# Nanobody variants against a sulfurtransferase

Target sulfurtransferase: MNSDLFDKEGFLTNIENWTPELAEDIATQESITLTAEHWALIELARDYYQTFDISPEMRPLVKQVKLKLGDKKGKSLYLLTLFPGSPAKLISKIAGLPKPPNCI

Starting nanobody, numbered sequentially along the chain: ELQLVESGGGLVQAGGSLTVSCAASGFGTFLYTMGWSRQAPGKERELVAMIRLFRDTKYADTVEGRFTISRDNAKNTLYLQMNSLKPEDTAMYYCVAAPLGRRITSADDFDYWGQGTQVTVSG

Computed backbone of the complex, before any changes:
């Protein structure tokens, strides 16, 4: 993994360098095996960023999951099951997006 | 199980346009990379176009600039707009799907296939 591509926290410094292959490398470093359900959330976050020019925080992310993927999946627990710990932070990192605002 | 049903094929003159559609049922398409594959008589299956969940599209060199893939996730429907059609585009067109994240290099990487819709370009 090219360390010049990432900041100290493991976020991609130039989001235009992102590829699906890079996403799998980042996920492996976070001990996450990407399934189709993970990819749906990764692609949703990238679409959100392309629309609003900001990485989604947890509440907007849950709202978008509910709107686009359904009520059963639009819950914090669903996101935590796929991305344990800090779902908004992990999703943005793996999706090659900037760290979400107010996400420490 | 995901089921794919194509429609919209037909006979069209060279230089013409045609849109083919794929209705997906049984399971939400939002978990799949979707695409179109085609097979002409005596030829191997060719991946024509694919689209991940929203905007990540790829096209075969032979159709780039002429064909446009799109999907409507709310309707679970995939479209292929084909413009500037040539006799070489004559083939059976199949709707195809594979799980998101699947590395796709050819038509053989897709798990789900529709029955196909015939597109015939005369002239």
């Amino acid at each position: 993994m090219n360390s010049d591509l990432f900041d100290k926290e493991g976020f991609l410094t130039n989001i235009e360098n992102w590829t699906p292959e890079l996403a799998e490398d980042i996920a492996t470093q976070e001990s996450i095996t990407l399934t189709a359900e993970h990819w749906a959330l990764i692609e949703l976050a990238r679409d959100y960023y392309q629309t609003f020019d900001i990485s989604p925080e947890m509440r907007p992310l849950v709202k978008q999951v509910k709107l686009k993927l359904g009520d059963k999946k639009g819950k914090s627990l669903y996101l935590l099951t796929l991305f344990p710990g800090s779902p908004a932070k992990l999703i943005s990192k793996i999706a090659g997006l900037p760290k979400p605002p107010n996400c420490i | 199980e995901l089921q794919l049903v194509e429609s919209g094929g037909g006979l069209v003159q060279a230089g013409g346009s045609l849109t083919v559609s794929c209705a997906a049922s049984g399971f939400g398409t939002f978990l799949y990379t979707m695409g179109w594959s085609r097979q002409a008589p005596g030829k191997e299956r060719e991946l024509v176009a694919m689209i991940r969940l929203f905007r990540d599209t790829k096209y075969a060199d032979t159709v780039e600039g002429r064909f446009t893939i799109s999907r409507d996730n709310a309707k679970n429907t995939l479209y292929l707009q084909m413009n500037s059609l040539k006799p070489e585009d004559t083939a059976m067109y199949y709707c195809v799907a594979a799980p998101l994240g699947r590395r796709i290099t050819s038509a053989d990487d897709f798990d789900y296939w529709g029955q196909g819709t015939q597109v015939t370009v005369s002239g």

All structures and binding effects described here are computed, not measured.

## Variant 1: p.Gly101Asp

Binder Gly101, in CDR3, only grazes target Glu24 and Trp39. With aspartate in its place, predicted affinity falls. No reliable binding pose emerges, so contacts cannot explain the result, and the starting design is kept.

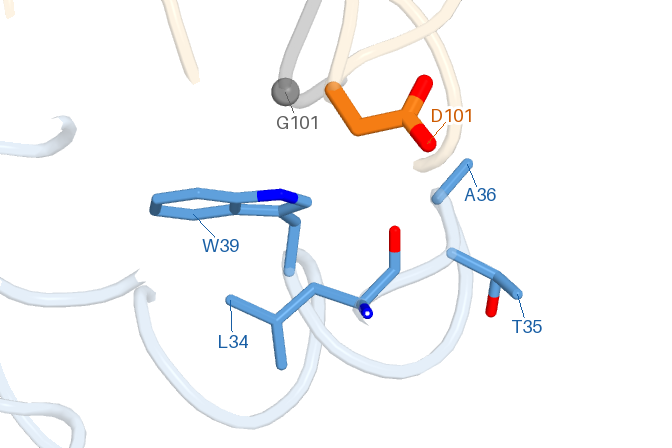
p.Gly101Asp overlaid on the earlier pose, with the old residue gray, the new one orange, and target Leu34, Thr35, Ala36 and Trp39 blue. These views use one predicted model apiece and draw its polar contacts as dashes; the text counts only contacts that most of the models share.

## Variant 2: p.Leu53Trp

In CDR2, Leu53 rests against target Ala40 and Glu43, and its backbone donates a hydrogen bond to Glu43. The tryptophan variant ranks worse than the start. Its placement is uncertain, but an indole may be too bulky this close to the target helix.

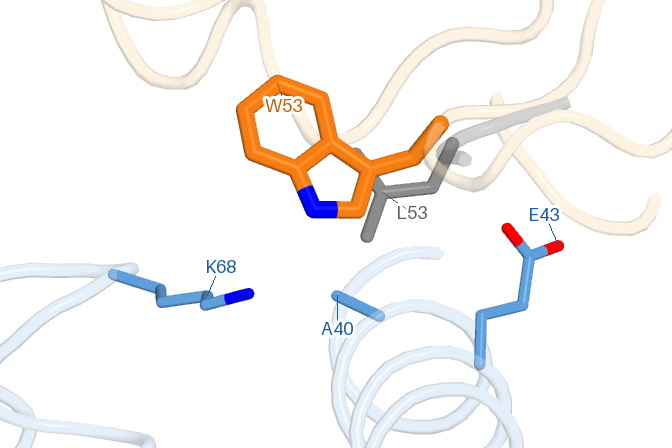
p.Leu53Trp overlaid on the earlier pose, with target Ala40, Glu43 and Lys68.

## Variant 3: p.Phe54Thr

The binder's next residue, Phe54, lies against target Glu43, Leu44, Asp47 and Lys68. Threonine here is computed to be unfavorable. The complex cannot be modelled with confidence, and a small polar side chain probably cannot cover the surface the ring did.

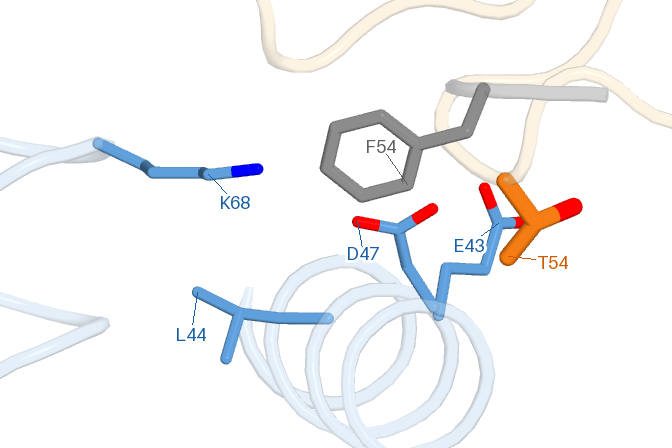
p.Phe54Thr overlaid on the earlier pose, with target Glu43, Leu44, Asp47 and Lys68.

## Variant 4: p.Arg103Tyr

Arg103 of CDR3 leans on target Glu21 and forms a salt bridge with it. The predicted effect of tyrosine is negative. There is no dependable pose to inspect, though losing a positive charge beside an acidic patch is a plausible cause.

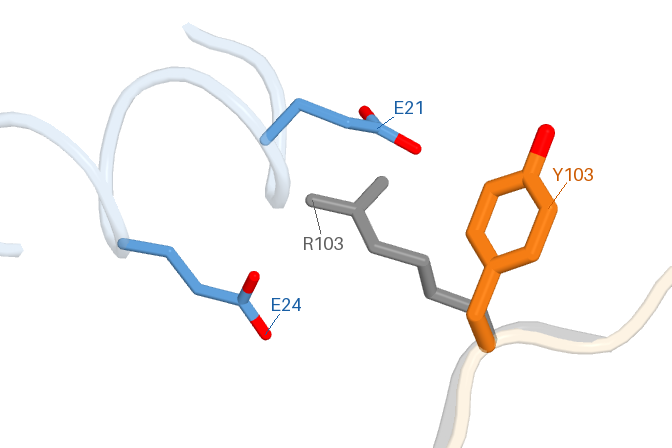
p.Arg103Tyr overlaid on the earlier pose, with target Glu21 and Glu24.

## Variant 5: p.Arg103Gly

Glycine removes the side chain that pairs with target Glu21 altogether. This variant also ranks below the start, with an unresolved pose. Since both a large and a tiny neutral replacement lose ground, charge may matter more than size.

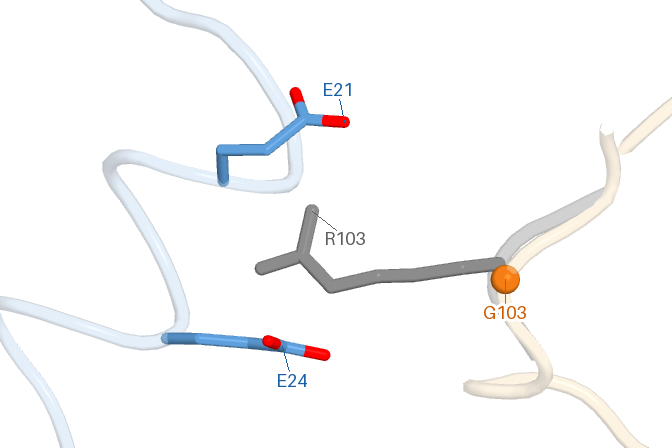
p.Arg103Gly overlaid on the earlier pose, with target Glu21 and Glu24.

## Variant 6: p.Gly28Asp

Gly28, in CDR1, has no lasting contact with the target. With aspartate, predicted affinity rises sharply, and this becomes the best design so far.

Asp28 has no lasting contact in this model either, and binder Arg52 loses its packing against target Trp39, so the contacts do not explain the gain. Replacing a flexible glycine might steady the loop, or the charge might suit nearby target lysines.

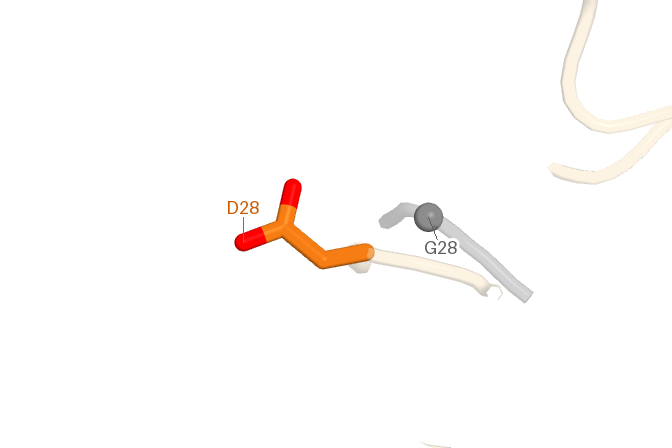
p.Gly28Asp, with no target residue near enough to be drawn.

## Variant 7: p.Leu53Tyr

In the design now carrying Asp28, tyrosine replaces the leucine that meets target Ala40 and Glu43. The predicted effect is strongly negative. Tyr53 instead lies against target Lys68 and hydrogen-bonds to its backbone, while binder Arg52 and Leu100 lose packing against Glu43 and Ala36, respectively. As with tryptophan, a large ring seems not to fit the leucine's place.

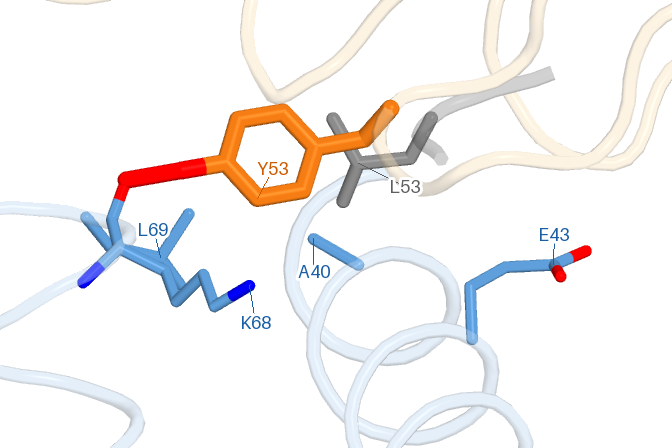
p.Leu53Tyr with target Ala40, Glu43, Lys68 and Leu69.

## Variant 8: p.Leu100Trp

Leu100 of CDR3 nestles among Ala36, Trp39, Ala40 and Glu43 on one face of a target helix. Tryptophan ranks far worse than the best design so far and yields no trustworthy pose. The alanines probably leave a shallow hollow that suits leucine but cannot hold an indole.

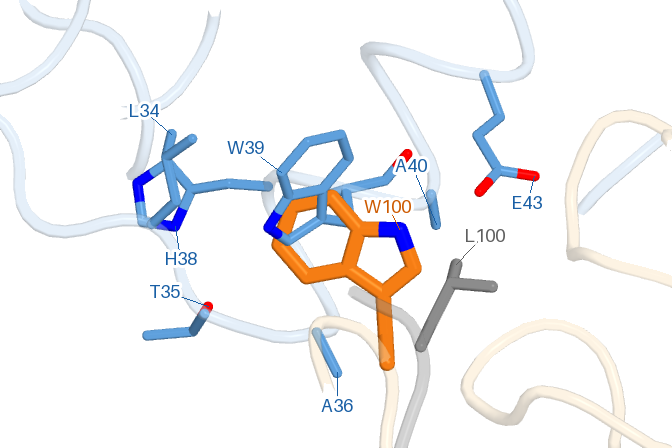
p.Leu100Trp overlaid on the earlier pose, with target residues including Ala36, Trp39, Ala40 and Glu43.

## Variant 9: p.Arg55Pro

In the best design so far, Arg55 of CDR2 forms a salt bridge with target Asp47 and a hydrogen bond with Thr51. Proline lowers predicted affinity. It makes no persistent contact, and losing both polar interactions is the likely cost.

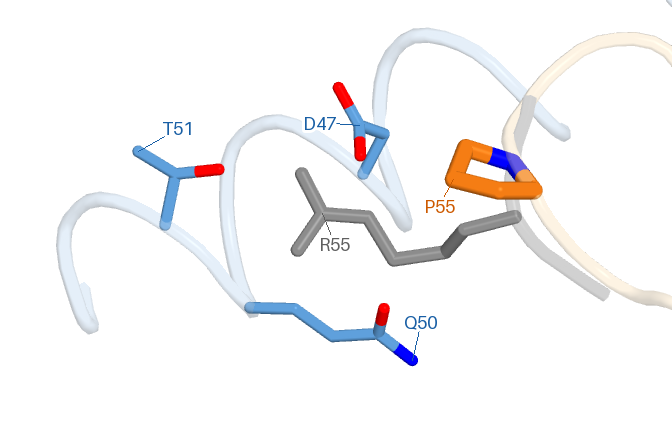
p.Arg55Pro with target Asp47, Gln50 and Thr51.

## Variant 10: p.Phe54Tyr

This mutation adds a hydroxyl to the ring that sits among target Glu43, Leu44, Asp47 and Lys68. It is computed to be highly unfavorable. The new contacts are uncertain, but the hydroxyl may lack room, or may shed water without finding a hydrogen-bond partner.

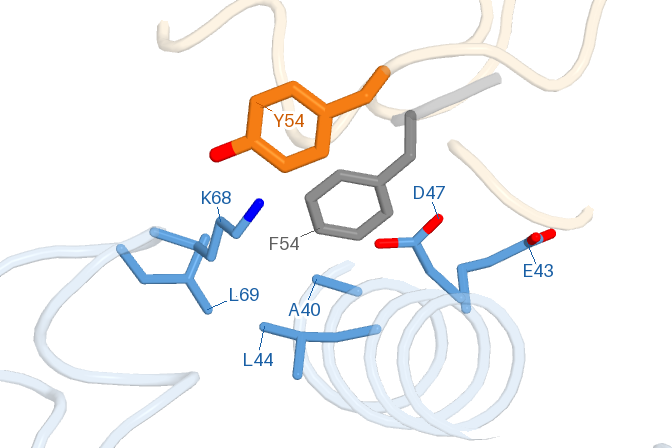
p.Phe54Tyr with target residues including Glu43, Leu44, Asp47 and Lys68.

## Variant 11: p.Leu31Trp

Leu31 of CDR1 touches target Ala36 and Glu37. When it becomes tryptophan, predicted affinity falls steeply. No binding arrangement is well supported, so crowding against the start of the helix is only a possible explanation.

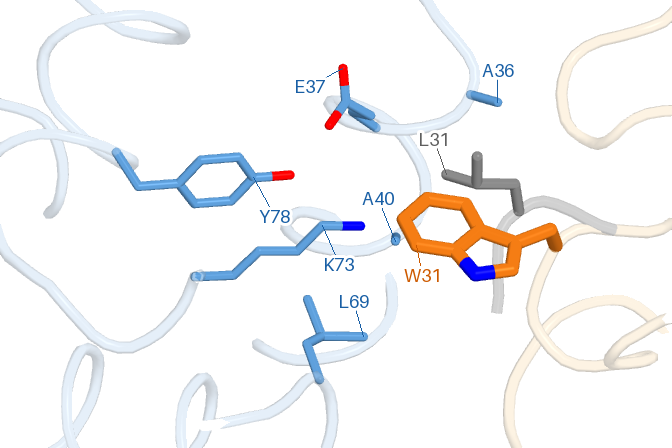
p.Leu31Trp with target residues including Ala36, Glu37, Ala40 and Lys73.

## Variant 12: p.Leu100Tyr

Tyrosine takes the place of the leucine facing target Ala36, Trp39, Ala40 and Glu43. The variant ranks far worse and cannot be placed reliably. Together with the tryptophan result, this suggests a site sized for a compact aliphatic group.

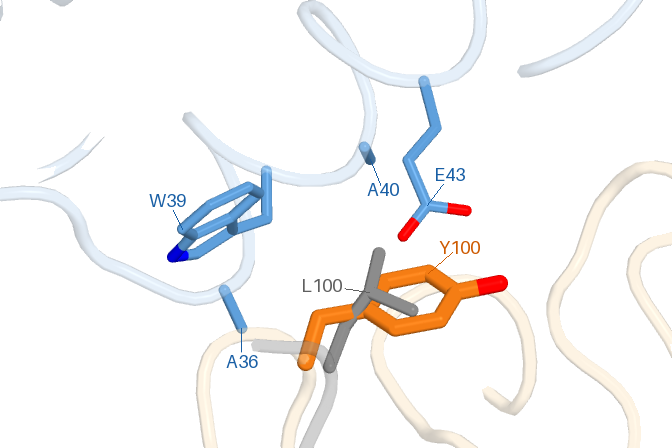
p.Leu100Tyr with target Ala36, Trp39, Ala40 and Glu43.

## Variant 13: p.Phe30Val

Phe30 of CDR1 lies against target Leu69 and Lys73. The predicted effect of valine is positive, and Val30 joins Asp28 in the best design so far.

Val30 keeps the contact with Leu69 but gives up Lys73, and binder Leu100 no longer touches target Glu43. In this design, binder Asp28 forms a salt bridge with Lys73. Removing the ring may free the lysine to pair with the aspartate.

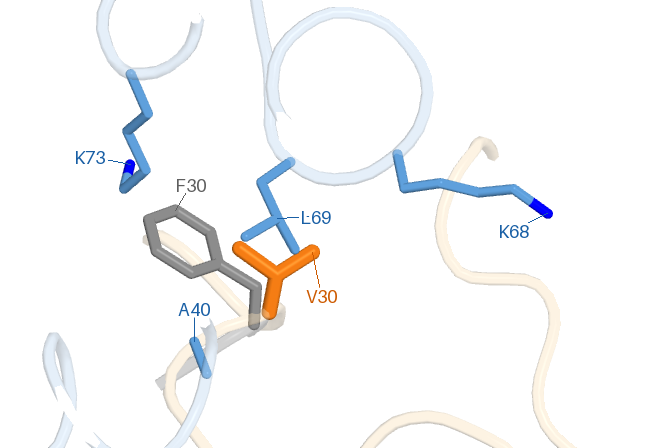
p.Phe30Val with target Ala40, Lys68, Leu69 and Lys73.

## Variant 14: p.Phe54Leu

Leucine keeps a hydrophobic side chain where Phe54 meets target Glu43, Leu44, Asp47 and Lys68. Predicted affinity drops sharply, and the pose is left in doubt. Taken with threonine and tyrosine, the result points to a need for phenylalanine's particular size and flat, nonpolar shape.

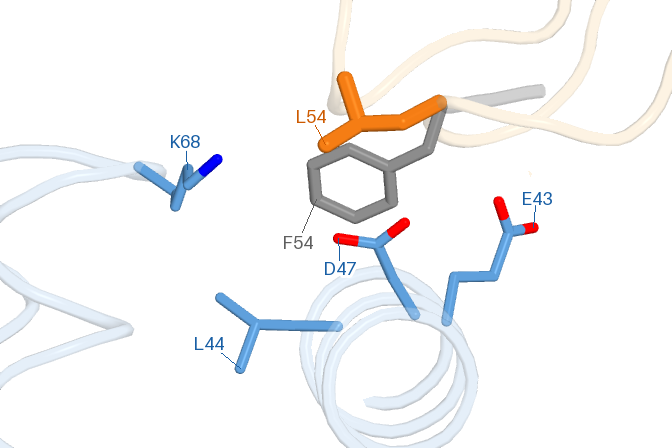
p.Phe54Leu overlaid on the earlier pose, with target Glu43, Leu44, Asp47 and Lys68.

## Variant 15: p.Arg55Asn

Binder Arg55 still pairs with target Asp47, and its hydrogen bond now goes to Gln50. Asparagine is computed to be very unfavorable. Asn55 finds no stable partner, and target Glu43 loses its packing with binder Arg52 and Leu53 as well as its bond to the Leu53 backbone. Like proline, asparagine lacks arginine's reach and charge, which probably help seat CDR2.

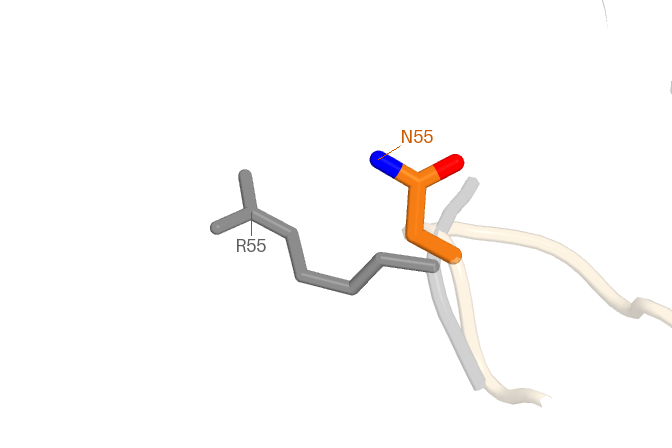
p.Arg55Asn with the old binder overlaid on the new pose and no target residue near enough to be drawn.

## Variant 16: p.Asp28Tyr

Tyrosine replaces the binder aspartate that is now salt-bridged to target Lys73. The variant ranks far below the best design so far. It gives no convincing pose, but a neutral ring cannot keep the ion pair, and its bulk may add to the penalty.

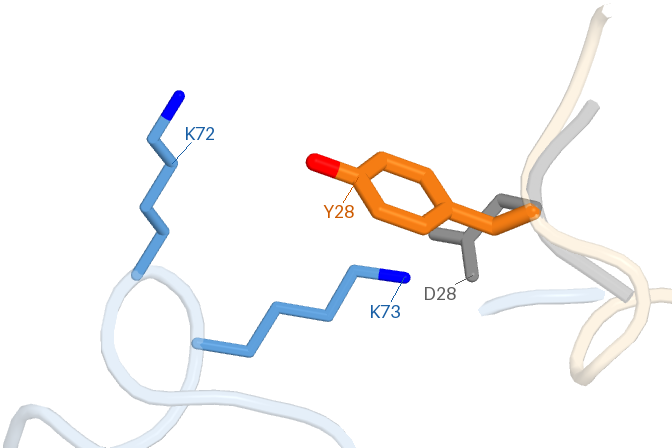
p.Asp28Tyr with target Lys72 and Lys73.

## Variant 17: p.Leu31Tyr

Binder Leu31, against target Ala36 and Glu37, becomes tyrosine. The predicted effect is negative. Tyr31 keeps both contacts, reaches target Ala40 and Lys73, and hydrogen-bonds to the lysine, while binder Leu100 regains target Glu43. However, the salt bridge from binder Asp28 to Lys73 disappears. The added contacts apparently do not repay that loss, and tryptophan's result likewise argues against bulk here.

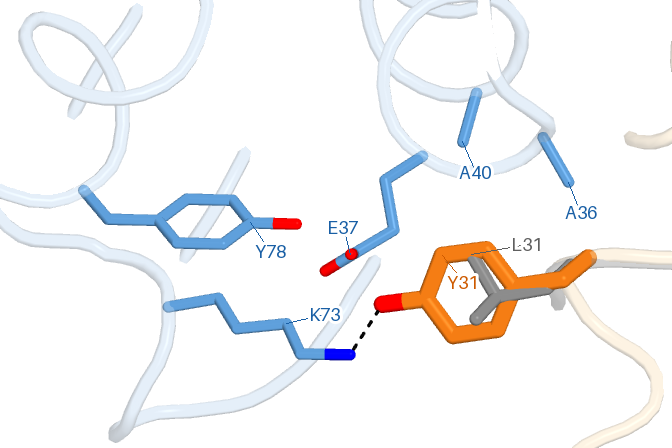
p.Leu31Tyr with target Ala36, Glu37, Ala40, Lys73 and Tyr78.

## Variant 18: p.Gly101Asp

The mutation from variant 1 is now made alongside Asp28 and Val30, in a binder whose Gly101 only brushes target Trp39. Predicted affinity rises, and the mutation is kept.

Asp101 settles against target Thr35 and Ala36, while binder Leu53 loses its packing against Glu43. The added contact may help, as may a negative charge near the amino end of a helix. The same mutation ranks worse in the starting design, so its benefit appears to depend on one or both CDR1 changes.

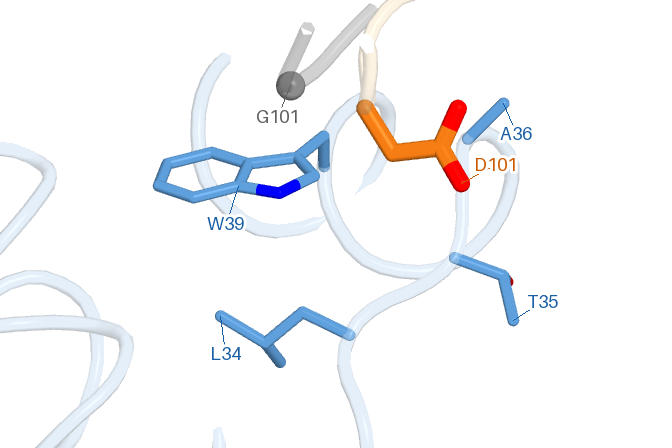
p.Gly101Asp with target Leu34, Thr35, Ala36 and Trp39.

## The final design: p.Gly28Asp, p.Phe30Val and p.Gly101Asp

Variant 18 is the best overall. It ranks far better than the start, and its interface is predicted with confidence.

Final nanobody: ELQLVESGGGLVQAGGSLTVSCAASGFDTVLYTMGWSRQAPGKERELVAMIRLFRDTKYADTVEGRFTISRDNAKNTLYLQMNSLKPEDTAMYYCVAAPLDRRITSADDFDYWGQGTQVTVSG

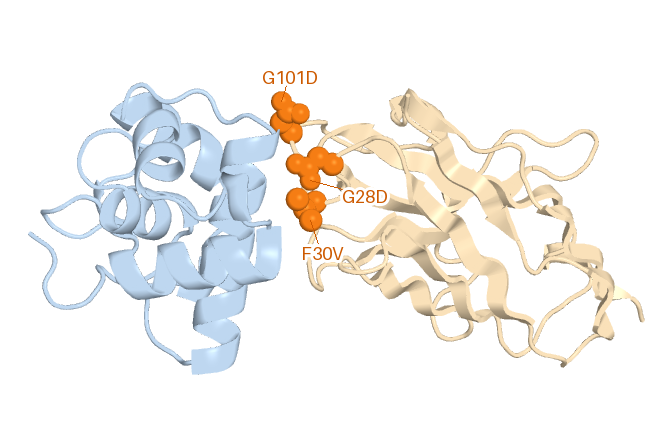
The whole final complex, with the target pale blue, the binder pale orange, and side chains that differ from the start as orange spheres.

## What this target wants from a binder

The predictions favor closely fitted nonpolar side chains along the target helix that carries Ala36, Ala40 and Leu44: leucine at binder positions 31, 53 and 100, and phenylalanine at 54.

Around this core, they favor complementary charges. In the final model, binder Asp28 pairs with target Lys73, Arg52 with Glu43, Arg55 with Asp47, and Arg103 with Glu24 in place of its initial partner, Glu21. No variant tests Arg52 itself. Valine is preferred to phenylalanine at position 30, and with Asp28 and Val30 present, aspartate is preferred to glycine at 101.

The predictions argue against large aromatics in place of the three leucines, against shrinking Phe54 or adding a hydroxyl to it, and against removing the charge at 28, 55 or 103. They also disfavor gaining contact area at the expense of the salt bridge to target Lys73.